Engineer: A phenylalanine in a loop near the N terminus stands out at this site on the target, bis(5'-nucleosyl)-tetraphosphatase [asymmetrical] from Dikarya.

The target sequence is MPKQLYFSKFPVGSQVFYRTKLSAAFVNLKPILPGHVLVIPQRAVPRLKDLTPSELTDLFTSVRKVQQVIEKVFSASASNIGIQDGVDAGQTVPHVHVHIIPRKKADFSENDLVYSELEKNEGNLASLYLTGNERYAGDERPPTSMRQAIPKDEDRKPRTLEEMEKEAQWLKGYFSEEQEKE

The starting minibinder, 66 residues long, is GSEEEERDNEIIFRYMMRQLEQLREAAENTEDEEEAAEYRRDIEEFMQLIAEFQRARKNGGFFPFF

Computed backbone of the complex, before any changes:
Amino acid sequence: MPKQLYFSKFPVGSQVFYRTKLSAAFVNLKPILPGHVLVIPQRAVPRLKDLTPSELTDLFTSVRKVQQVIEKVFSASASNIGIQDGVDAGQTVPHVHVHIIPRKKADFSENDLVYSELEKNEGNLASLYLTGNERYAGDERPPTSMRQAIPKDEDRKPRTLEEMEKEAQWLKGYFSEEQEKE
Amino acid sequence: GSEEEERDNEIIFRYMMRQLEQLREAAENTEDEEEAAEYRRDIEEFMQLIAEFQRARKNGGFFPFF
């Protein structure tokens, strides 16, 4: 029986669809877009600098493999891959996690809206300040088109555990054997 | 909150309670005393997280999710 997997203090084992010795991927409670998943090291450390070289290598090898499957399954042409590494970057769960968000033509009116939505889920204010647009630091206004099209947090709906378990089980079928050793 | 917000919060609460039940089942199914003690500590910590969620829900506060 595999050991229960935790994302920080959240038990996420029934949401897992991909697992190696050092990493795991699981489906989200409140995905920004269909196919929004997380990839984590199994050891709950808060920062990229805390990972061993083996953990770091396995994490990003896992990210690439998971991304390829997610893009195929969700008929995506691209992905946002993002990490909020540290509290001042908007990290609210002290456990390294890599977001994979599959993208299609015109799924948001502007590509920057995905970053704004991700920031809302992760304690968005600090991340917004750190996106590198210091010209807007005092005003914090995104470009006009982005402001008009930014979906509110209330537009994302949480899913039931049953829905997440079903999606995880479905996604498992797209990975080859030996991905979930131990 | 709104009726919609209350529905969302109820879904999240049920999710957390189902995860808590899974932890309790794991604790019951293990024969290793050390592992069972670990599950009991995890259960206690997760119950505190659920309590924090319920307080935020009651008071209109923010609770971050992933």

How do they meet?

Analyst: That residue, target F10, lies against the binder's second helix and tail, while the first helix runs past target P11, Q15, P158 and L161. All structures here are modelled, and the effects on binding are predicted from them rather than measured.

Engineer: What do the binder replacements Q19->L and F66->P do?

Analyst: They are predicted to strengthen binding, and become the working design. In the first helix, L19 gives up hydrogen bonds to target P11 and Q15 and rests between P11 and L161, a plausible home for a nonpolar side chain. In the tail, P66 keeps target F7 but exchanges F10, F26 and L38 for V93. The pose shifts too, and neither replacement can take sole credit.

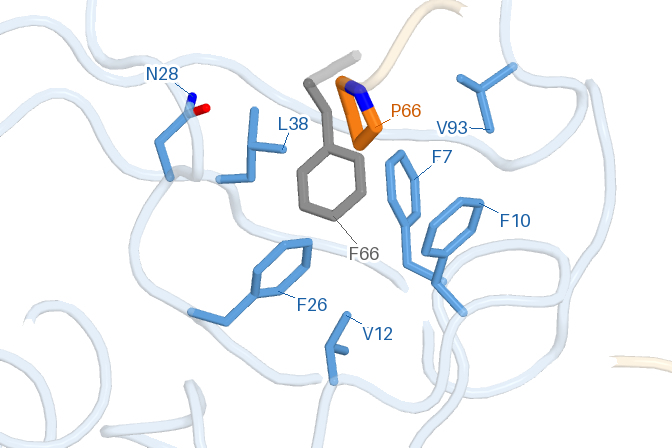
F66->P near target F7, F10 and V93, with the old side chain gray, the new one orange and target residues blue. Only one of the repeated predictions is pictured each time, with dashes for its possible hydrogen bonds; the text counts only contacts that most of the models share.

Engineer: What about Y15->W with F65->W?

Analyst: Predicted affinity falls sharply. Binder Y15 hydrogen-bonds to target Q15 amid F10, L29, L161 and M164, while the tail's F65 touches target F10 and L29. Two larger rings may crowd this shared surface, but there is no reliable pose to show it.

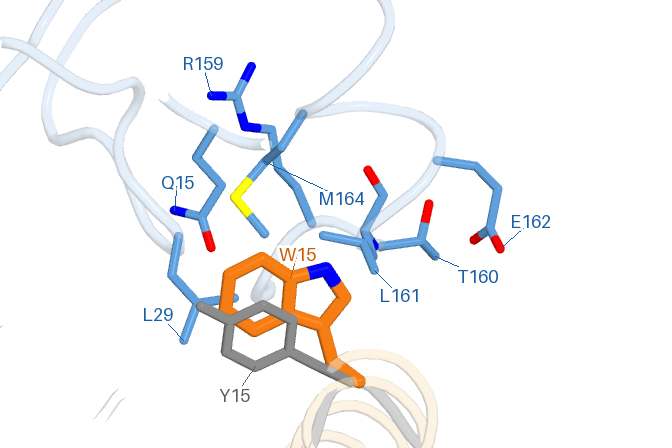
Y15->W beside target Q15, L29, L161 and M164.

Engineer: And Y15->W alone?

Analyst: Predicted binding is about the same, so Y15 stays. Tryptophan preserves the hydrogen bond to target Q15 and the nonpolar neighbors. The previous loss therefore seems to involve W65, alone or in combination.

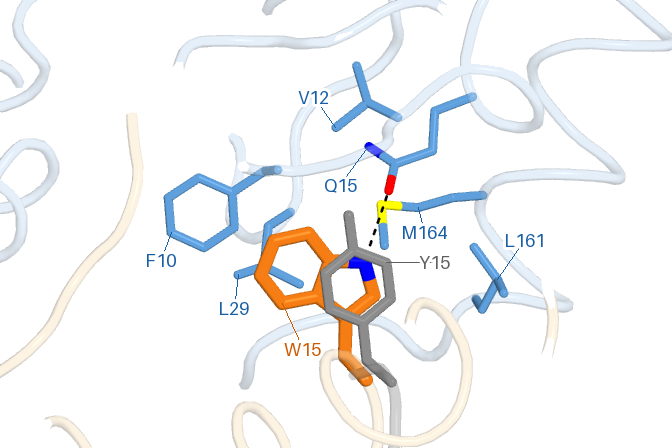
Y15->W among target F10, Q15, L29 and L161.

Engineer: How do D8->H and L19->Y fare?

Analyst: This variant is predicted to bind far more weakly, and its placement is uncertain. Histidine removes the negative charge that pairs binder D8 with target K30, and tyrosine may be too bulky between target P11 and L161. Either could be responsible.

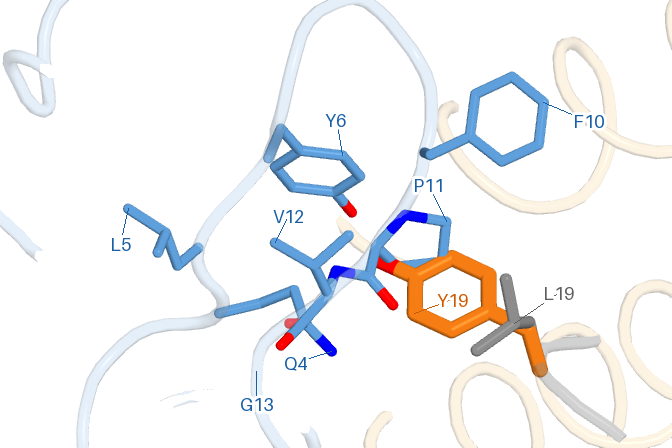
L19->Y near target Y6, F10 and P11.

Engineer: What does L19->I do?

Analyst: It is predicted to weaken binding greatly. Isoleucine is as large and nonpolar as leucine but branches closer to the backbone. No dependable pose emerges, so I can only infer that shape matters against target P11 and L161.

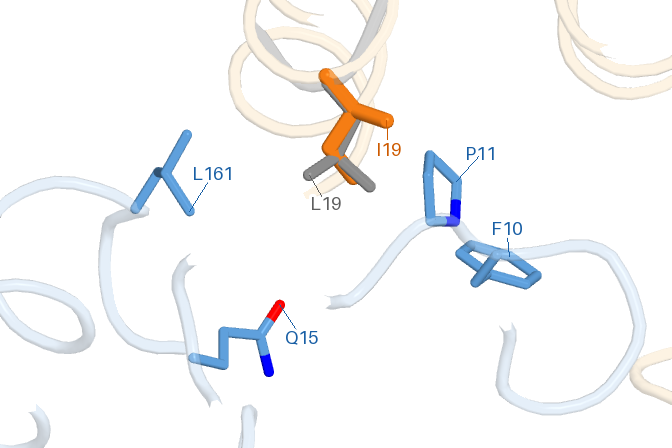
L19->I beside target P11 and L161.

Engineer: And Y15->F with L19->E?

Analyst: Predicted affinity falls steeply, leaving the new contacts unresolved. Phenylalanine lacks the hydroxyl for bonding to target Q15, and glutamate brings a charge to leucine's nonpolar site. This trial cannot separate those possible costs.

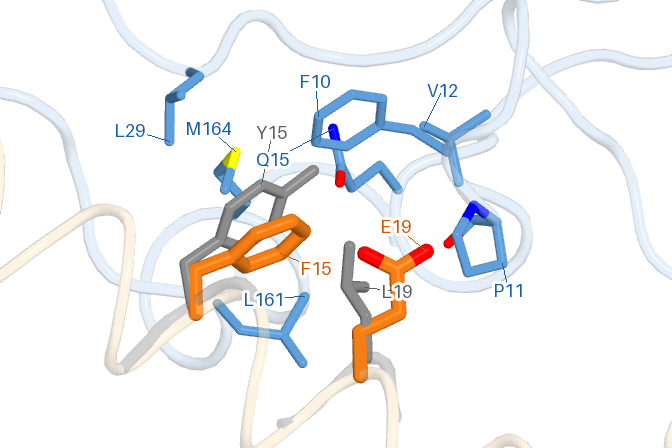
Y15->F and L19->E near target P11, Q15 and L161.

Engineer: What happens with F46->A in the second helix?

Analyst: Binding is predicted to be much weaker. The binder's ring covers target F10 and P11, which a methyl group probably cannot do, though the variant has no trustworthy pose.

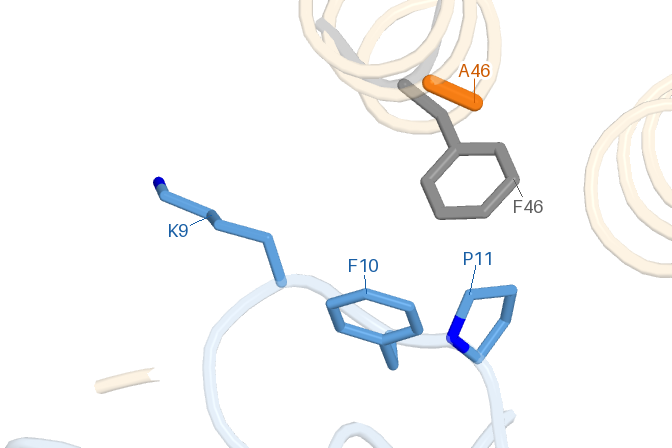
F46->A opposite target K9, F10 and P11.

Engineer: How about I11->Q with F65->W?

Analyst: Predicted affinity rises, and both enter the working design. Binder I11 rests on target K157 and P158; Q11 keeps P158 and hydrogen-bonds to its backbone. W65 retains target F10 and L29, adds F7 and K30, and hydrogen-bonds to N28, which phenylalanine's side chain cannot do. The pose shifts, and the backbone of binder P66 also bonds to N28. W65 thus fits alongside Q11 and Y15, though its own contribution is unknown.

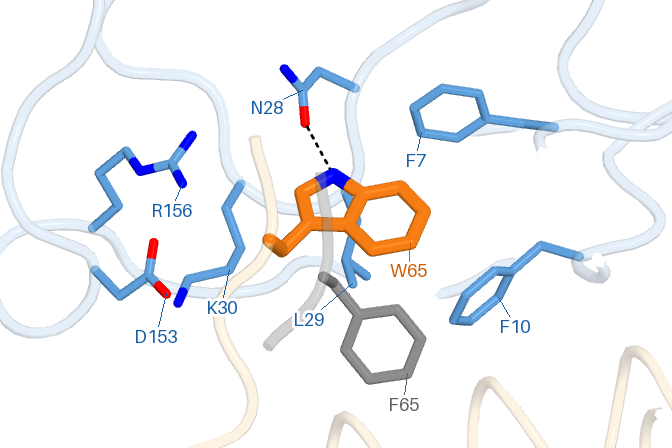
F65->W among target F7, F10, N28, L29 and K30.

Engineer: What follows from D8->M and Q11->L?

Analyst: They are predicted to weaken binding severely. Both original residues touch target P158, and leucine cannot reproduce glutamine's hydrogen bond there. That is a possible cause, but the new contacts are unknown and methionine may contribute.

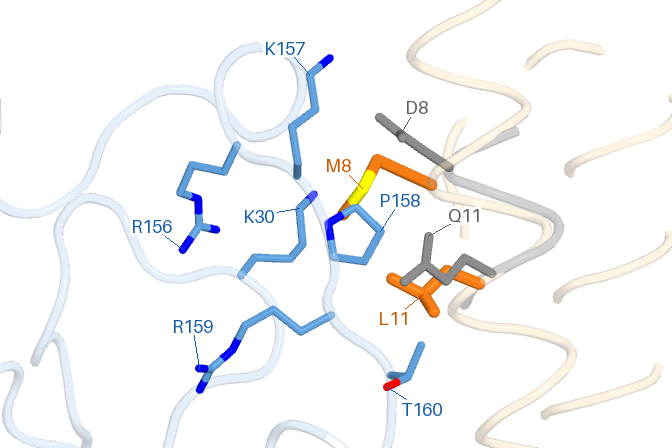
D8->M and Q11->L near target K30, K157 and P158.

Engineer: And Y15->I with W65->E?

Analyst: Predicted affinity drops a long way, with no credible pose. The pair removes the aromatic rings against target F10 and L29, presumably sacrificing their hydrogen bonds to Q15 and N28 as well.

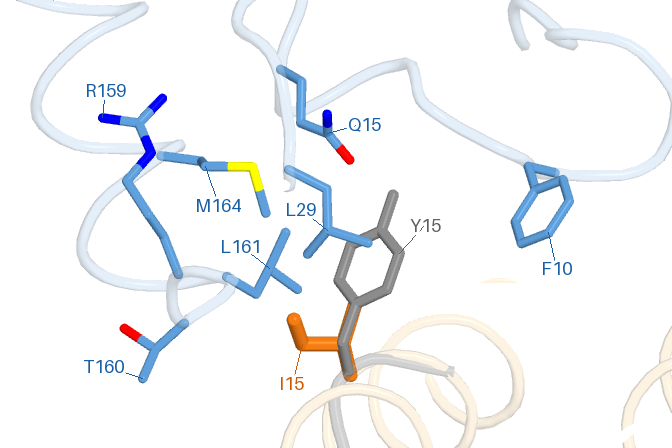
Y15->I beside target F10, Q15, L29 and L161.

Engineer: What of Y15->R with Q22->M?

Analyst: The result is predicted to bind much more weakly. Binder Q22, on the first helix, hydrogen-bonds to target S14 and E165, a role methionine is unsuited to. Arginine also puts a charge near target L29 and L161. Without a settled pose, both explanations are tentative.

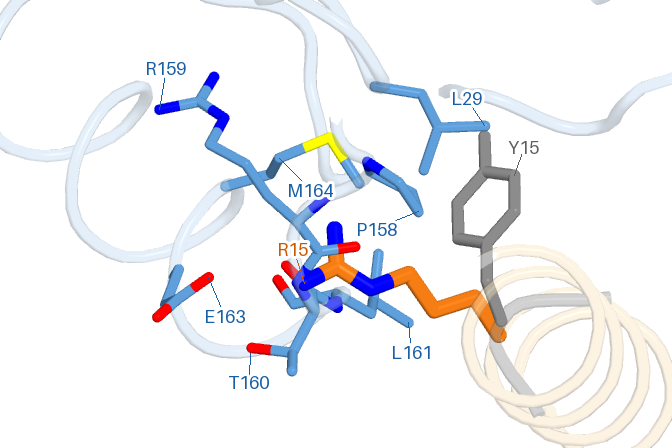
Y15->R near target L29, L161 and M164.

Engineer: How does the trial of Q22->L and D42->S go?

Analyst: There is a large fall in predicted affinity. Leucine cannot bond to target S14 and E165, while serine may be too short to reach target Y6, the hydrogen-bond partner of D42 on the binder's second helix. The variant's own contacts are uncertain.

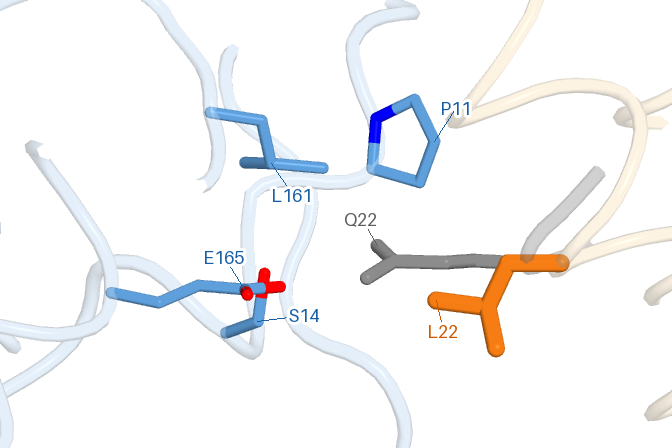
Q22->L beside target S14, L161 and E165.

Engineer: And D42->R by itself?

Analyst: It is predicted to bind more tightly, so R42 joins the working design. The hydrogen bond to target Y6 disappears, but the packing remains. Arginine's long, positively charged side chain may suit an aromatic ring better, although the contacts alone do not explain the gain.

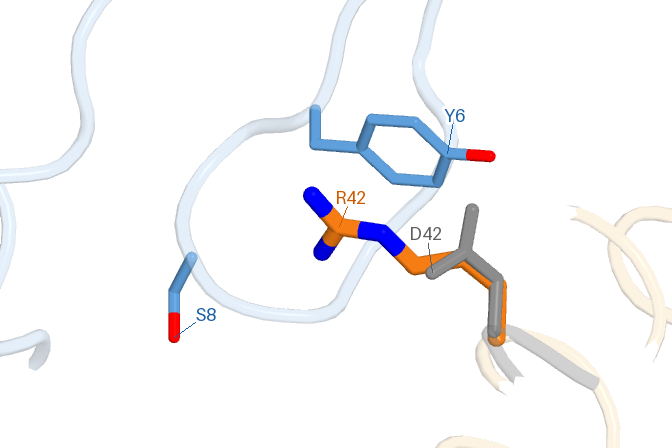
D42->R beside target Y6 and S8.

Engineer: What about R18->Y and L23->F in the first helix?

Analyst: Predicted binding weakens markedly. Binder R18 lies on target L161 and forms a salt bridge with E162, which tyrosine cannot keep. L23 sits against target Y6 and P11, where a ring may not fit. Neither new side chain can be placed reliably.

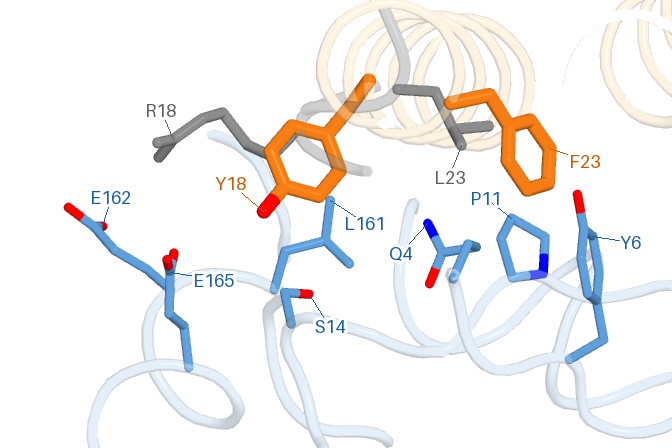
R18->Y and L23->F with target Y6, P11, L161 and E162.

Engineer: What does Y15->W do in the present working design?

Analyst: Here predicted affinity falls sharply, though the same replacement is neutral in the earlier design. Binder Y15 still contacts target Q15, L29, L161 and M164, but the binder now carries Q11, R42 and W65. Both variants pairing W15 with W65 fare badly and lack a clear pose, suggesting that the tryptophans are incompatible.

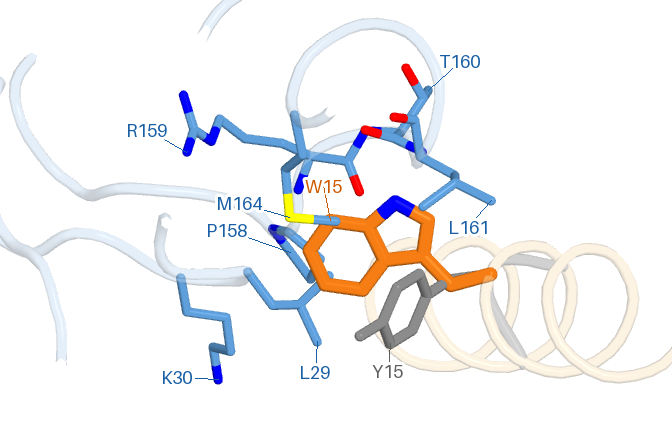
Y15->W near target L29, K30, L161 and M164.

Engineer: And Y39->F with R42->Q?

Analyst: Together they are predicted to weaken binding greatly. Binder Y39, on the second helix, only grazes target Q4 and Y6, whereas R42 rests on Y6. Losing arginine may be the cost, but with the pose unresolved, the missing hydroxyl cannot be dismissed.

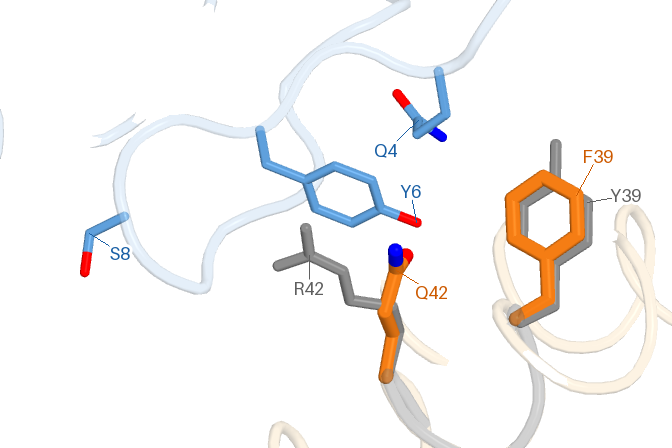
Y39->F and R42->Q near target Q4, Y6 and S8.

Engineer: How do L23->V and F63->W compare?

Analyst: Predicted affinity is far lower, and no convincing arrangement emerges. Valine may fall short of leucine's contacts with target Y6 and P11, and it suits helices less well. In the tail, tryptophan may crowd the spot where binder F63 meets target F10.

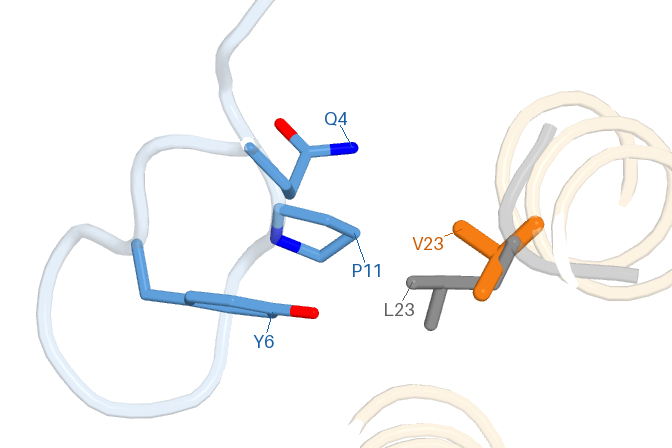
L23->V beside target Q4, Y6 and P11.

Engineer: What about E5->R with T30->A?

Analyst: They are predicted to strengthen binding, and both are kept. Neither binder position, 5 in the first helix or 30 in a loop, touches the target consistently before or after, so the contacts leave this unexplained.

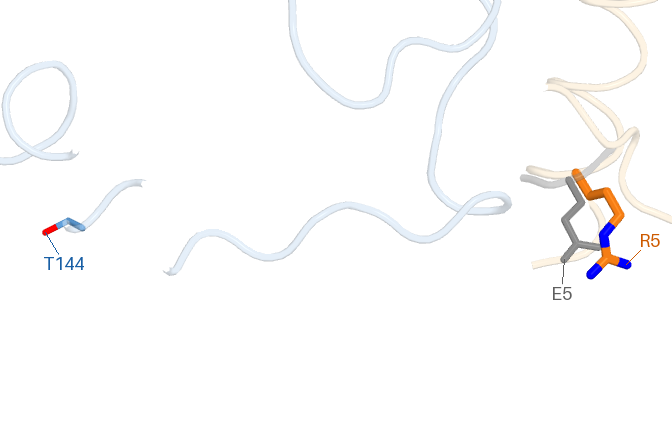
E5->R with target T144.

Engineer: Which design is best overall?

Analyst: The one carrying E5->R, I11->Q, Q19->L, T30->A, D42->R, F65->W and F66->P. It is predicted to bind far more tightly than the start, with a confidently modelled interface.

Its sequence is GSEERERDNEQIFRYMMRLLEQLREAAENAEDEEEAAEYRRRIEEFMQLIAEFQRARKNGGFFPWP

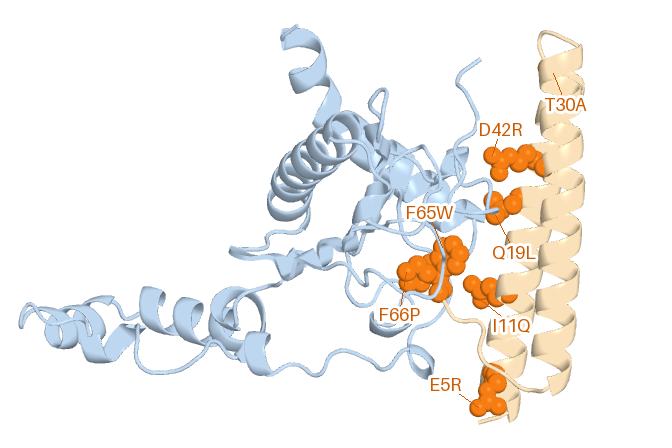
The final complex, with the target pale blue, the binder pale orange and side chains that differ from the start as orange spheres.

Engineer: So what does this target want from a binder?

Analyst: The predictions favor closely fitted nonpolar cover over target F10, P11, L29 and L161. The clearest evidence is for binder F46 and L19, where even isoleucine fares poorly. At binder position 15 they favor an aromatic that hydrogen-bonds to target Q15, with tyrosine the safer choice, and at 42, arginine against target Y6.

Paired replacements give less certain support to binder Q11 at the backbone of target P158, Q22 at target S14 and E165, L23 at target Y6 and P11, and a tail ending in W65 and P66 at target F7 and N28. The predictions argue against shrinking binder F46, reshaping L19, making those glutamines nonpolar, or placing tryptophan at both 15 and 65.